The target, a Bet v I/major latex protein domain-containing protein from Arachis: MVLSGKLSVEVTVQTPAAKYFNIFITQFHKLQNICERILEGNMHEGDNWHVPHSVKNWTLIVDGKPIKLKEKIEAIDKENKSITYNLFDGDISKNYKVFKFFFQVFEKSDGGATAKFTIEYEKINENVEAPYGFMEFFDKGAKEVDSYLLKA

The starting binder, a nanobody: DVQLVESGGGLVQAGGSLRLSCAASGFTLSDYNMYWGRQAPGKGREWVSGIFKKRGTKAYASSVKGRFTISRDNAKNTLYLQMNNLKPEDTALYYCARENPSSTYVGDYDYWGQGTQVTVSS

Predicted structure:
């Protein structure tokens, strides 16, 4: 019986890696204004969006359906341009015991970047599908962030 | 007292259109996330559309996206659902609902109306 799994998607973006990474560590709250599938975000606990252990509430569209969840940063690695998030509670906990989201940005030689999104998860039972809908969610969201940053 | 009263339902042929209204009283619509839901006979409740207080963002279930439009008139404190290109599958009791401000999951409403019936004939 295999309840644990891992899914990844890589998205090519035109924004340089440092600038692309920077919006996630300085303006994460703006994603609800940028991404069609991020409907609402607000603070649940704490007053800083960009520190470990502050808890945020999010309302998202995944697989064409709304979901609510809480999110907190577990780690930020500015040198490697990576962030680990824990997603929990709300609708996420109805299906998953563990739901971690790892984000990393890599420079490309052409001046753009690759944004890599990885989910590590544990299902509550065998009847739960792997979270494939999040792959499209990240792909579309990453491109929307890129478009926003290219116009700024 | 908080009340939500739906109207505008009826019998319509496939391909037709209807506009549903939800008159709200006892609170200001724009201060809350507001939803349209529906319940077909013998089925559970299904989220249809939402309008979110923070930026007025509109969202739709994939089954209705492109055919339905949610809107609100803050002066009349009324929520609307414009339904175009209706299909027999859209037959249901349609209700508007106010999201519980303390909600941690979708479908946690603190008030909803009695609904208005939409029947789409083939």
């Amino acid at each position: 019986m295999v309840l644990s799994g891992k899914l990844s998607v890589e998205v090519t973006v035109q924004t340089p890696a440092a600038k692309y990474f920077n919006i996630f560590i300085t303006q994460f709250h703006k994603l609800q204004n940028i991404c069609e599938r991020i409907l609402e975000g607000n603070m649940h606990e704490g007053d800083n969006w960009h520190v470990p252990h502050s808890v945020k509430n999010w309302t998202l569209i995944v697989d064409g359906k709304p979901i609510k969840l809480k999110e907190k940063i577990e780690a930020i690695d500015k040198e490697n341009k990576s962030i680990t998030y824990n997603l929990f509670d709300g609708d996420i906990s109805k299906n998953y015991k563990v739901f971690k989201f790892f984000f990393q940005v890599f420079e490309k030689s052409d001046g753009g970047a690759t944004a890599k999104f990885t989910i590590e998860y544990e299902k509550i039972n065998e009847n739960v599908e792997a979270p494939y809908g999040f792959m499209e969610f990240f792909d579309k969201g990453a491109k929307e962030v890129d478009s926003y940053l290219l116009k700024a | 007292d908080v009340q939500l009263v739906e109207s505008g339902g009826g019998l319509v042929q496939a391909g037709g259109s209807l506009r549903l209204s939800c008159a709200a009283s006892g609170f200001t619509l724009s201060d809350y996330n507001m939803y349209w839901g529906r319940q077909a006979p013998g089925k559970g409740r299904e989220w249809v559309s939402g309008i979110f207080k923070k930026r007025g963002t509109k969202a739709y279930a994939s089954s209705v996206k492109g055919r339905f439009t949610i809107s609100r008139d803050n002066a009349k404190n009324t929520l609307y659902l414009q339904m175009n290109n209706l299909k027999p599958e859209d037959t249901a009791l349609y209700y508007c609902a106010r999201e519980n401000p303390s909600s941690t999951y979708v479908g946690d409403y603190d008030y909803w109306g009695q609904g208005t019936q939409v029947t789409v004939s083939s």

Numbering is sequential along each chain, not an antibody scheme, and residues belong to the binder unless marked as the target's.

The site is a surface of strands flanked by helices and loops. CDR2 covers target L39 and hydrogen-bonds around target Q32. CDR3 lies against target P66, G90 and K94, and its E99 forms a salt bridge with target K68. All structures and outcomes here are computed, and none is confirmed by experiment. Each trial modifies the incumbent, the best design so far, and its changes are kept only if they improve on it.

## Trial 1: positions 54 and 99

The K54Y, E99D variant is predicted to bind less tightly than the incumbent. K54 hydrogen-bonds to target Q32 and the backbone of target G41, whereas tyrosine only rests against the former. The shorter D99 keeps the salt bridge, and CDR3 gains backbone hydrogen bonds, so the lost lysine bonds are a plausible cause.

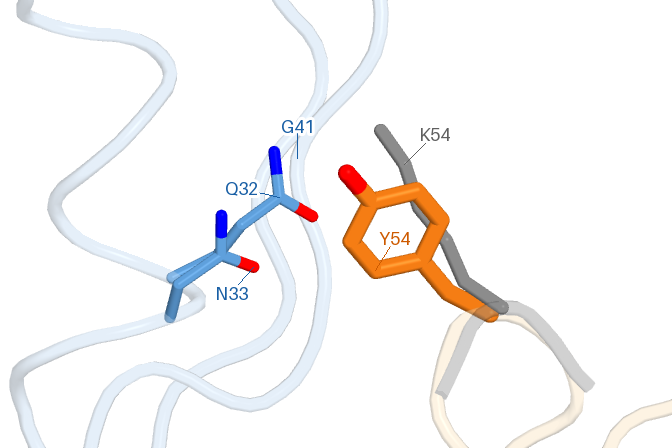
K54Y beside target Q32, N33 and G41, with the old side chain gray, the new one orange and target residues blue. Each close-up shows one of several predicted models, with close polar atoms joined by dashes; the text follows the consensus of the predictions, so the two can differ.

## Trial 2: positions 55 and 99

With R55T and E99W, predicted affinity is far lower. In the incumbent, R55 hydrogen-bonds to target N33 and the backbone of target Q32 and I38. Threonine lacks that reach, and tryptophan cannot form the salt bridge of E99. The variant cannot be placed reliably, so its own contacts are unknown.

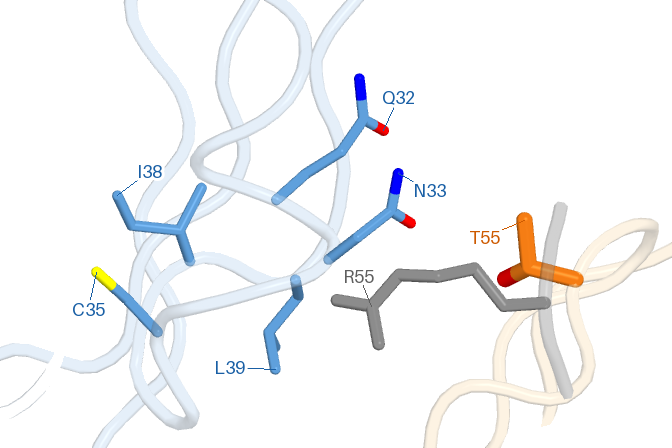
R55T beside target Q32, N33, I38 and L39.

## Trial 3: positions 33, 53 and 99

The expected effect of N33Q, K53R and E99R is much weaker binding. N33 hydrogen-bonds to target E40, which K53 only grazes. Arginine at 99 would face target K68 with a like charge. Repulsion is a reasonable guess, but there is no trustworthy structure to check it against.

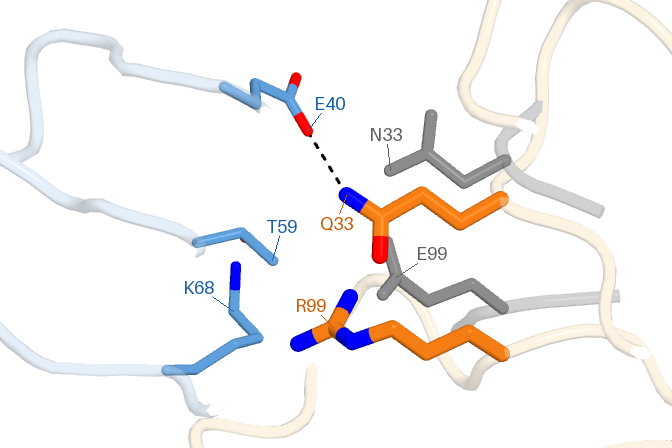
E99R and N33Q beside target E40, T59 and K68.

## Trial 4: positions 103, 104 and 105

For S103L, T104S and Y105G, the modelled interface binds far worse. S103 and T104 make only glancing contact, while Y105 lies against target G90 and K94. Removing its ring probably costs important packing, although the new binding mode is uncertain.

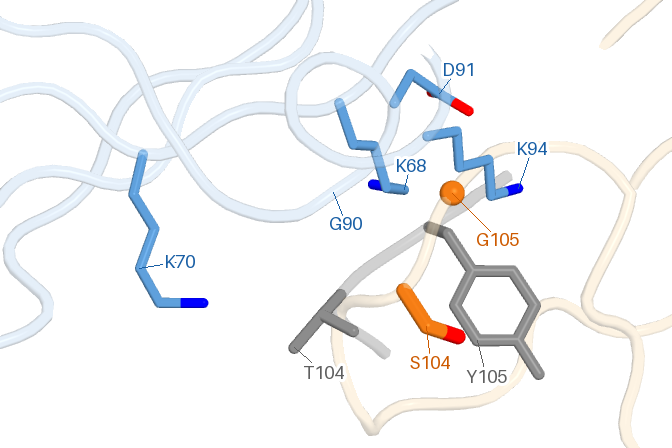
Y105G and T104S beside target K68, G90, D91 and K94.

## Trial 5: positions 104 and 107

Built from the incumbent, the T104I, G107L variant is the stronger predicted binder. Isoleucine settles against target G90, which threonine only brushes, while position 107 has no consistent contact before or after. Y105 gains packing with target D91 and R55 with target Q32, though V106 loses target I67. A closer fit around target G90 may explain the gain. Both changes are carried forward.

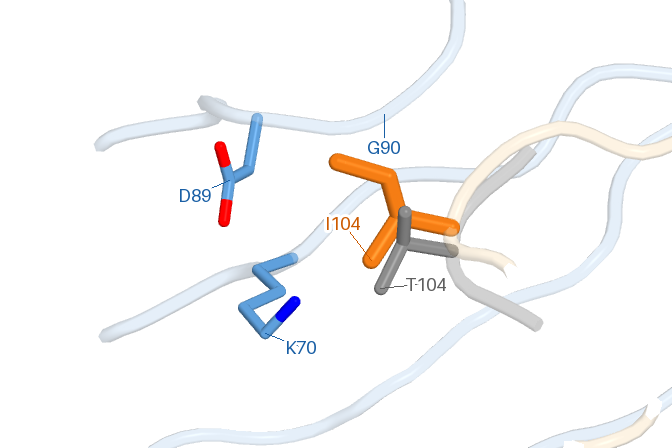
T104I beside target K70, D89 and G90.

## Trial 6: positions 105 and 106

The Y105D, V106M variant is predicted to bind less tightly. Aspartate trades the ring's packing for a salt bridge with target K94, but sits near the negative target D91. Methionine touches target P66 and K68, yet the backbone hydrogen bond from 106 to target D91 disappears. The new charge pair apparently cannot cover these costs.

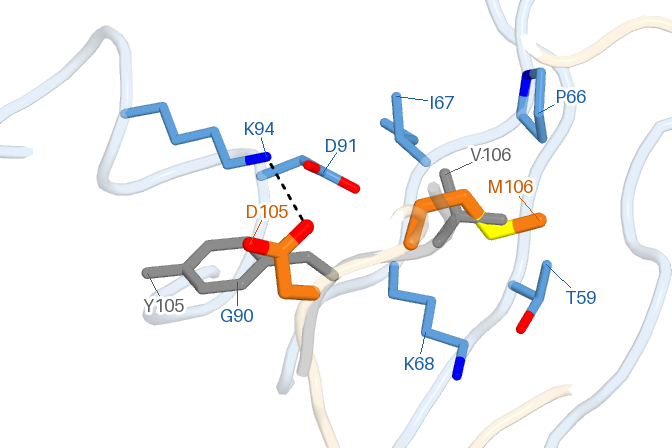
V106M and Y105D beside target P66, K68, D91 and K94.

## Trial 7: positions 33 and 105

With N33S and Y105L, computed affinity is lower. The shorter serine loses the hydrogen bond to target E40. Leucine meets target G90, D91 and K94 just as tyrosine does, so the missing bond is the visible suspect, though a branched chain may also fit less well than a flat ring.

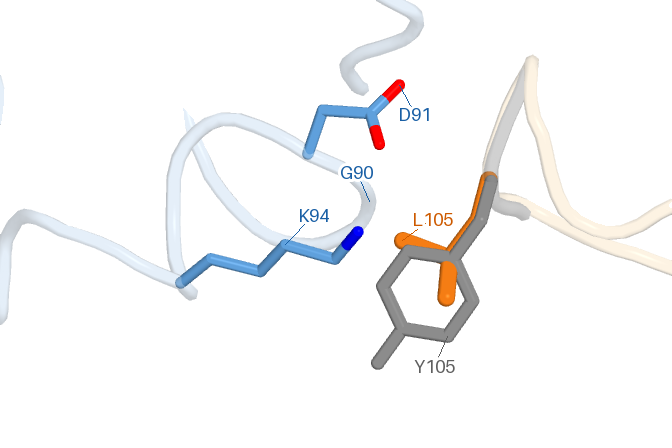
Y105L beside target G90, D91 and K94.

## Trial 8: positions 55 and 104

R55S and I104L are expected to weaken binding greatly. Serine gives up arginine's hydrogen bonds to target Q32, N33 and L39 and hardly reaches the surface. Leucine loses isoleucine's packing against target G90. As in trial 2, the result suggests that a short polar residue cannot stand in for R55.

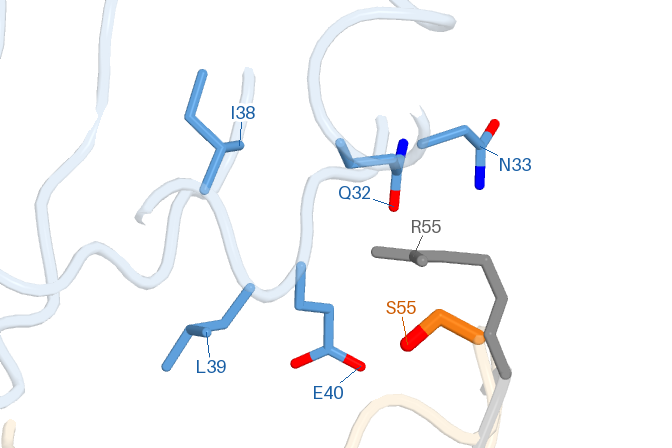
R55S beside target Q32, N33 and L39.

## Trial 9: positions 57, 99 and 106

For T57W, E99Y and V106K, the modelled interface binds far worse. Tyrosine removes the charge paired with target K68, lysine adds a positive charge near it, and tryptophan adds bulk where T57 skims target L39. With no dependable placement of the variant, any of these could be responsible.

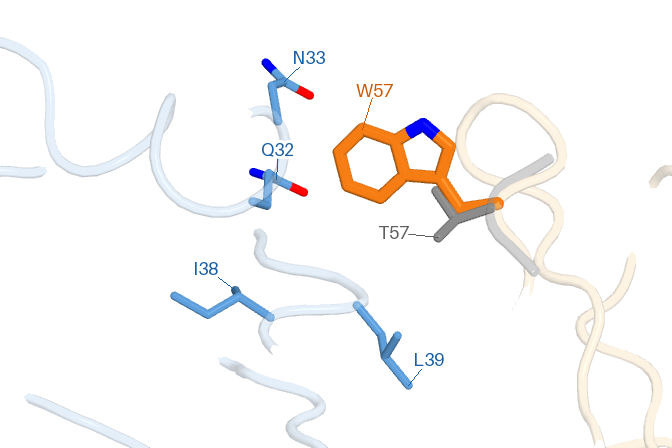
T57W, laid onto the earlier design's pose, beside target Q32, N33, I38 and L39.

## Trial 10: positions 100, 104 and 106

The N100D, I104N, V106A variant is a stronger predicted binder than the incumbent. Alanine keeps valine's contact with target P66 and its backbone hydrogen bond to target D91, and adds target I67. A smaller side chain may let the loop sit closer. N104 makes lighter contact than isoleucine, and position 100 still only grazes target K68. Elsewhere, E99 is no longer close to the like charge of target E40. All three changes pass into the incumbent.

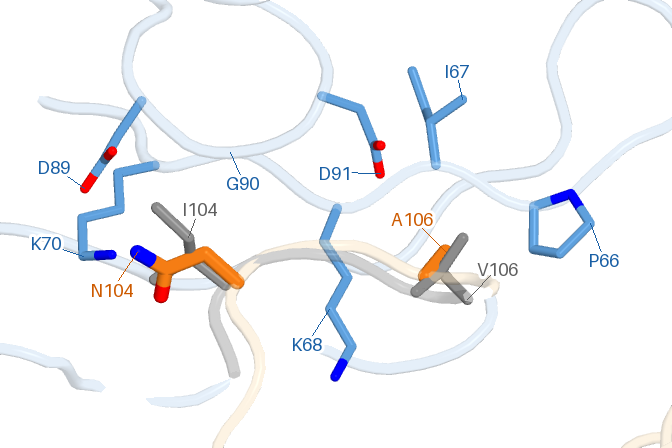
V106A and I104N beside target P66, I67, K70, G90 and D91.

## Trial 11: positions 104 and 105

The N104W, Y105N variant is predicted to bind much less tightly. Tryptophan gains packing with target D89, and N105 exchanges packing against target D91 for a hydrogen bond to its backbone. S103 loses a backbone hydrogen bond to target K68. That loss and the missing tyrosine ring may outweigh the additions.

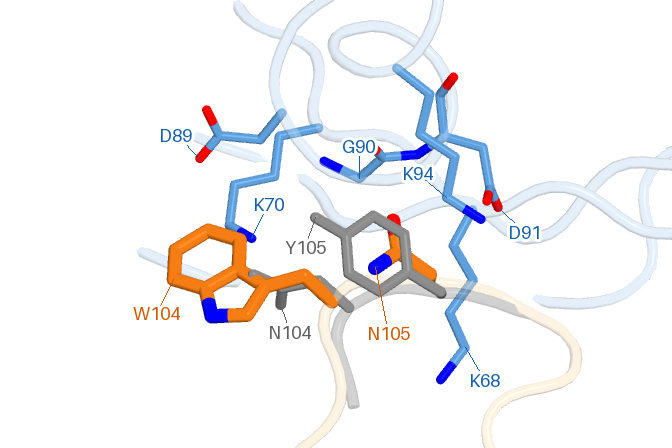
Y105N and N104W beside target D89, G90, D91 and K94.

## Trial 12: positions 100 and 109

With D100N and Y109F, predicted affinity is higher. Neither new residue contacts the target consistently, so any effect is presumably indirect. W47 gains a hydrogen bond to the backbone of target G64, F52 meets target T59 and T57 meets target L39, while K54 loses its bond to target Q32. Both changes stay, returning position 100 to its original asparagine.

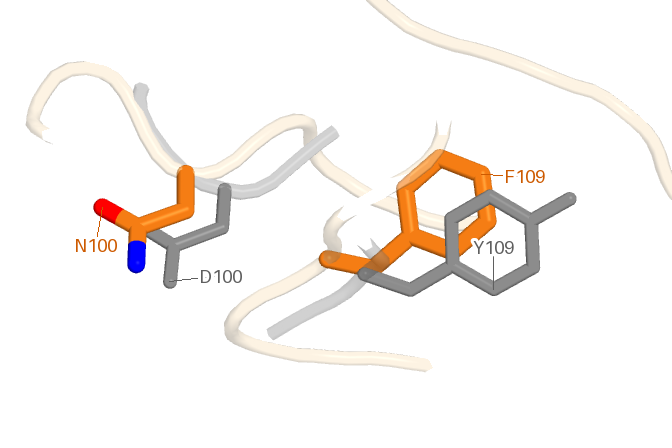
D100N and Y109F, with no target residue close enough to draw.

## Trial 13: positions 52, 105 and 107

The expected effect of F52H, Y105N and L107F is much weaker binding. Histidine holds target L39 and E40 but loses target T59, while F107 touches target P66 as leucine does. N105 hydrogen-bonds to target G90 and D91, but W47 and K54 lose their bonds to the target backbone. New polar contacts again seem a poor exchange for large aromatic rings.

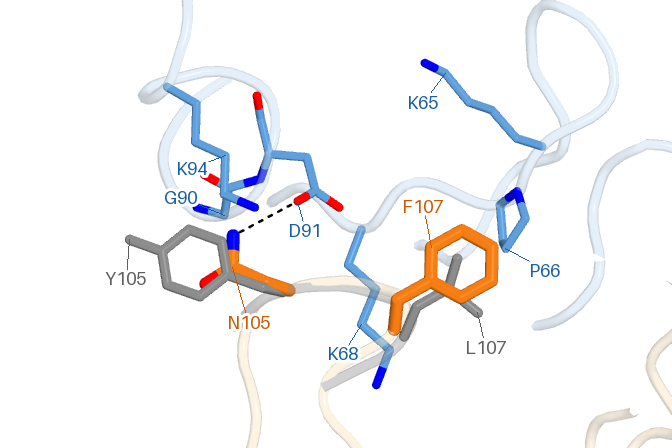
Y105N and L107F beside target P66, G90, D91 and K94.

## Trial 14: positions 52 and 57

For F52H and T57W, the modelled interface binds far worse. Histidine hydrogen-bonds to target E40 in place of phenylalanine's packing across target L39, E40 and T59. Tryptophan stays on target L39, but K54 and R55 lose bonds to the backbone of target G41 and Q32, respectively. The pair may unsettle CDR2 as a whole.

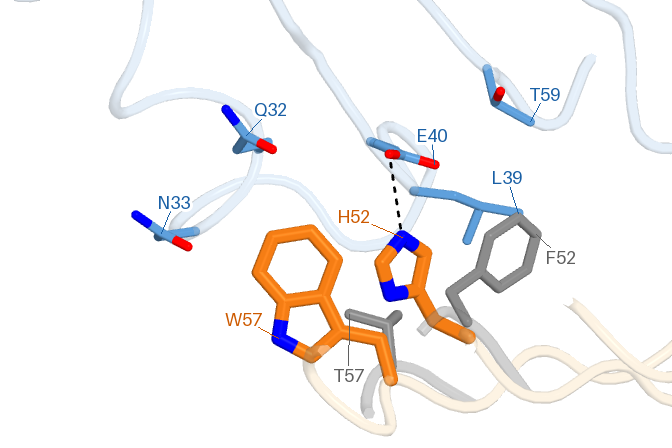
F52H and T57W beside target Q32, L39, E40 and T59.

## Trial 15: positions 35, 105 and 107

The Y35L, Y105R, L107I variant is by far the weaker predicted binder. Arginine retains tyrosine's packing partners but brings positive charge near target K94. I107 keeps target P66, while L35 loses a faint contact with it. The hydrogen bonds of N33 and W47 also vanish, so repulsion and a shifted fit may both contribute.

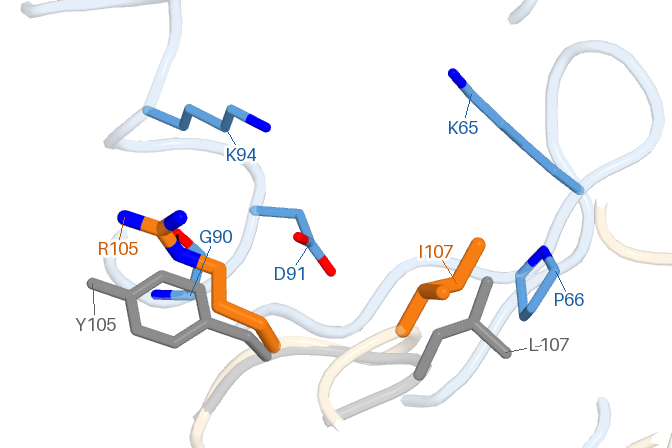
Y105R and L107I beside target P66, G90, D91 and K94.

## Trial 16: positions 55 and 99

The R55F, E99Q variant is predicted to bind less tightly. Phenylalanine lies against target Q32 and N33 without arginine's hydrogen bonds. Glutamine removes the like charge near target E40, but also the salt bridge to target K68. Retained packing may explain why this loss is milder than in the variants with serine or threonine at 55.

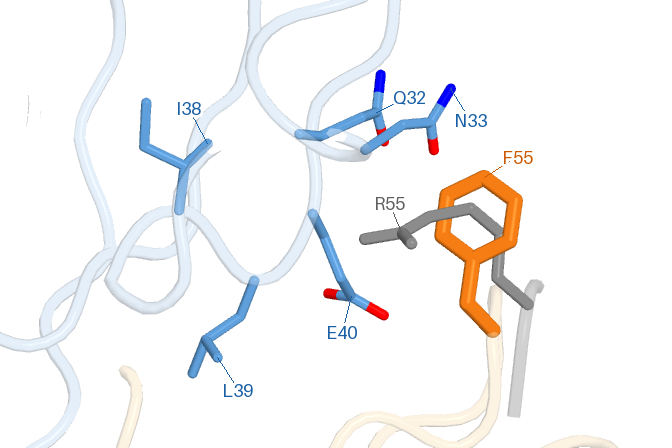
R55F beside target Q32, N33 and L39.

## What this target wants

The best design comes from trial 12: DVQLVESGGGLVQAGGSLRLSCAASGFTLSDYNMYWGRQAPGKGREWVSGIFKKRGTKAYASSVKGRFTISRDNAKNTLYLQMNNLKPEDTALYYCARENPSSNYALDFDYWGQGTQVTVSS

It differs from the start by T104N, V106A, G107L and Y109F, and is predicted to bind far better, with a confidently modelled interface.

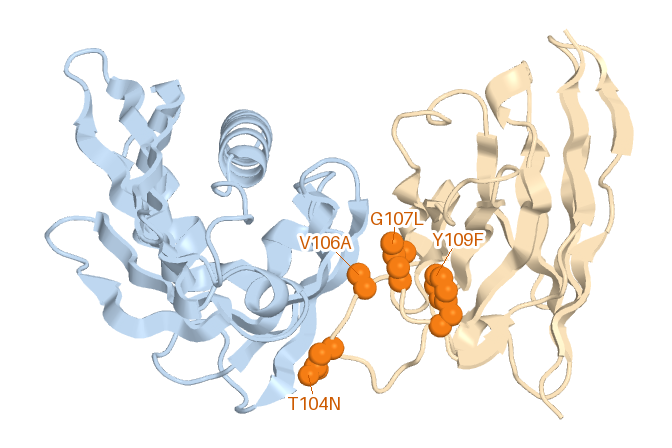
The final complex, target pale blue and binder pale orange, with side chains that differ from the start as orange spheres.

Every trial combines changes, so lessons about single positions are inferences. The predictions favor two aromatic anchors: F52 over target L39, E40 and T59, and Y105 over target G90, D91 and K94. They favor long hydrogen-bond donors, K54 and R55, that reach the target backbone, along with N33 for target E40 and glutamate at 99 for target K68. Framework W47 adds packing around target P66.

The room for improvement appears in CDR3. The favored combination has a small alanine at 106, its backbone bonded to target D91, leucine at 107 against target P66, and asparagine at 104, which ends up hydrogen-bonded to target K70. The predictions argue against short residues at 55, histidine at 52, removing the negative charge at 99, and replacing the ring at 105, where either charge meets a like charge on the target.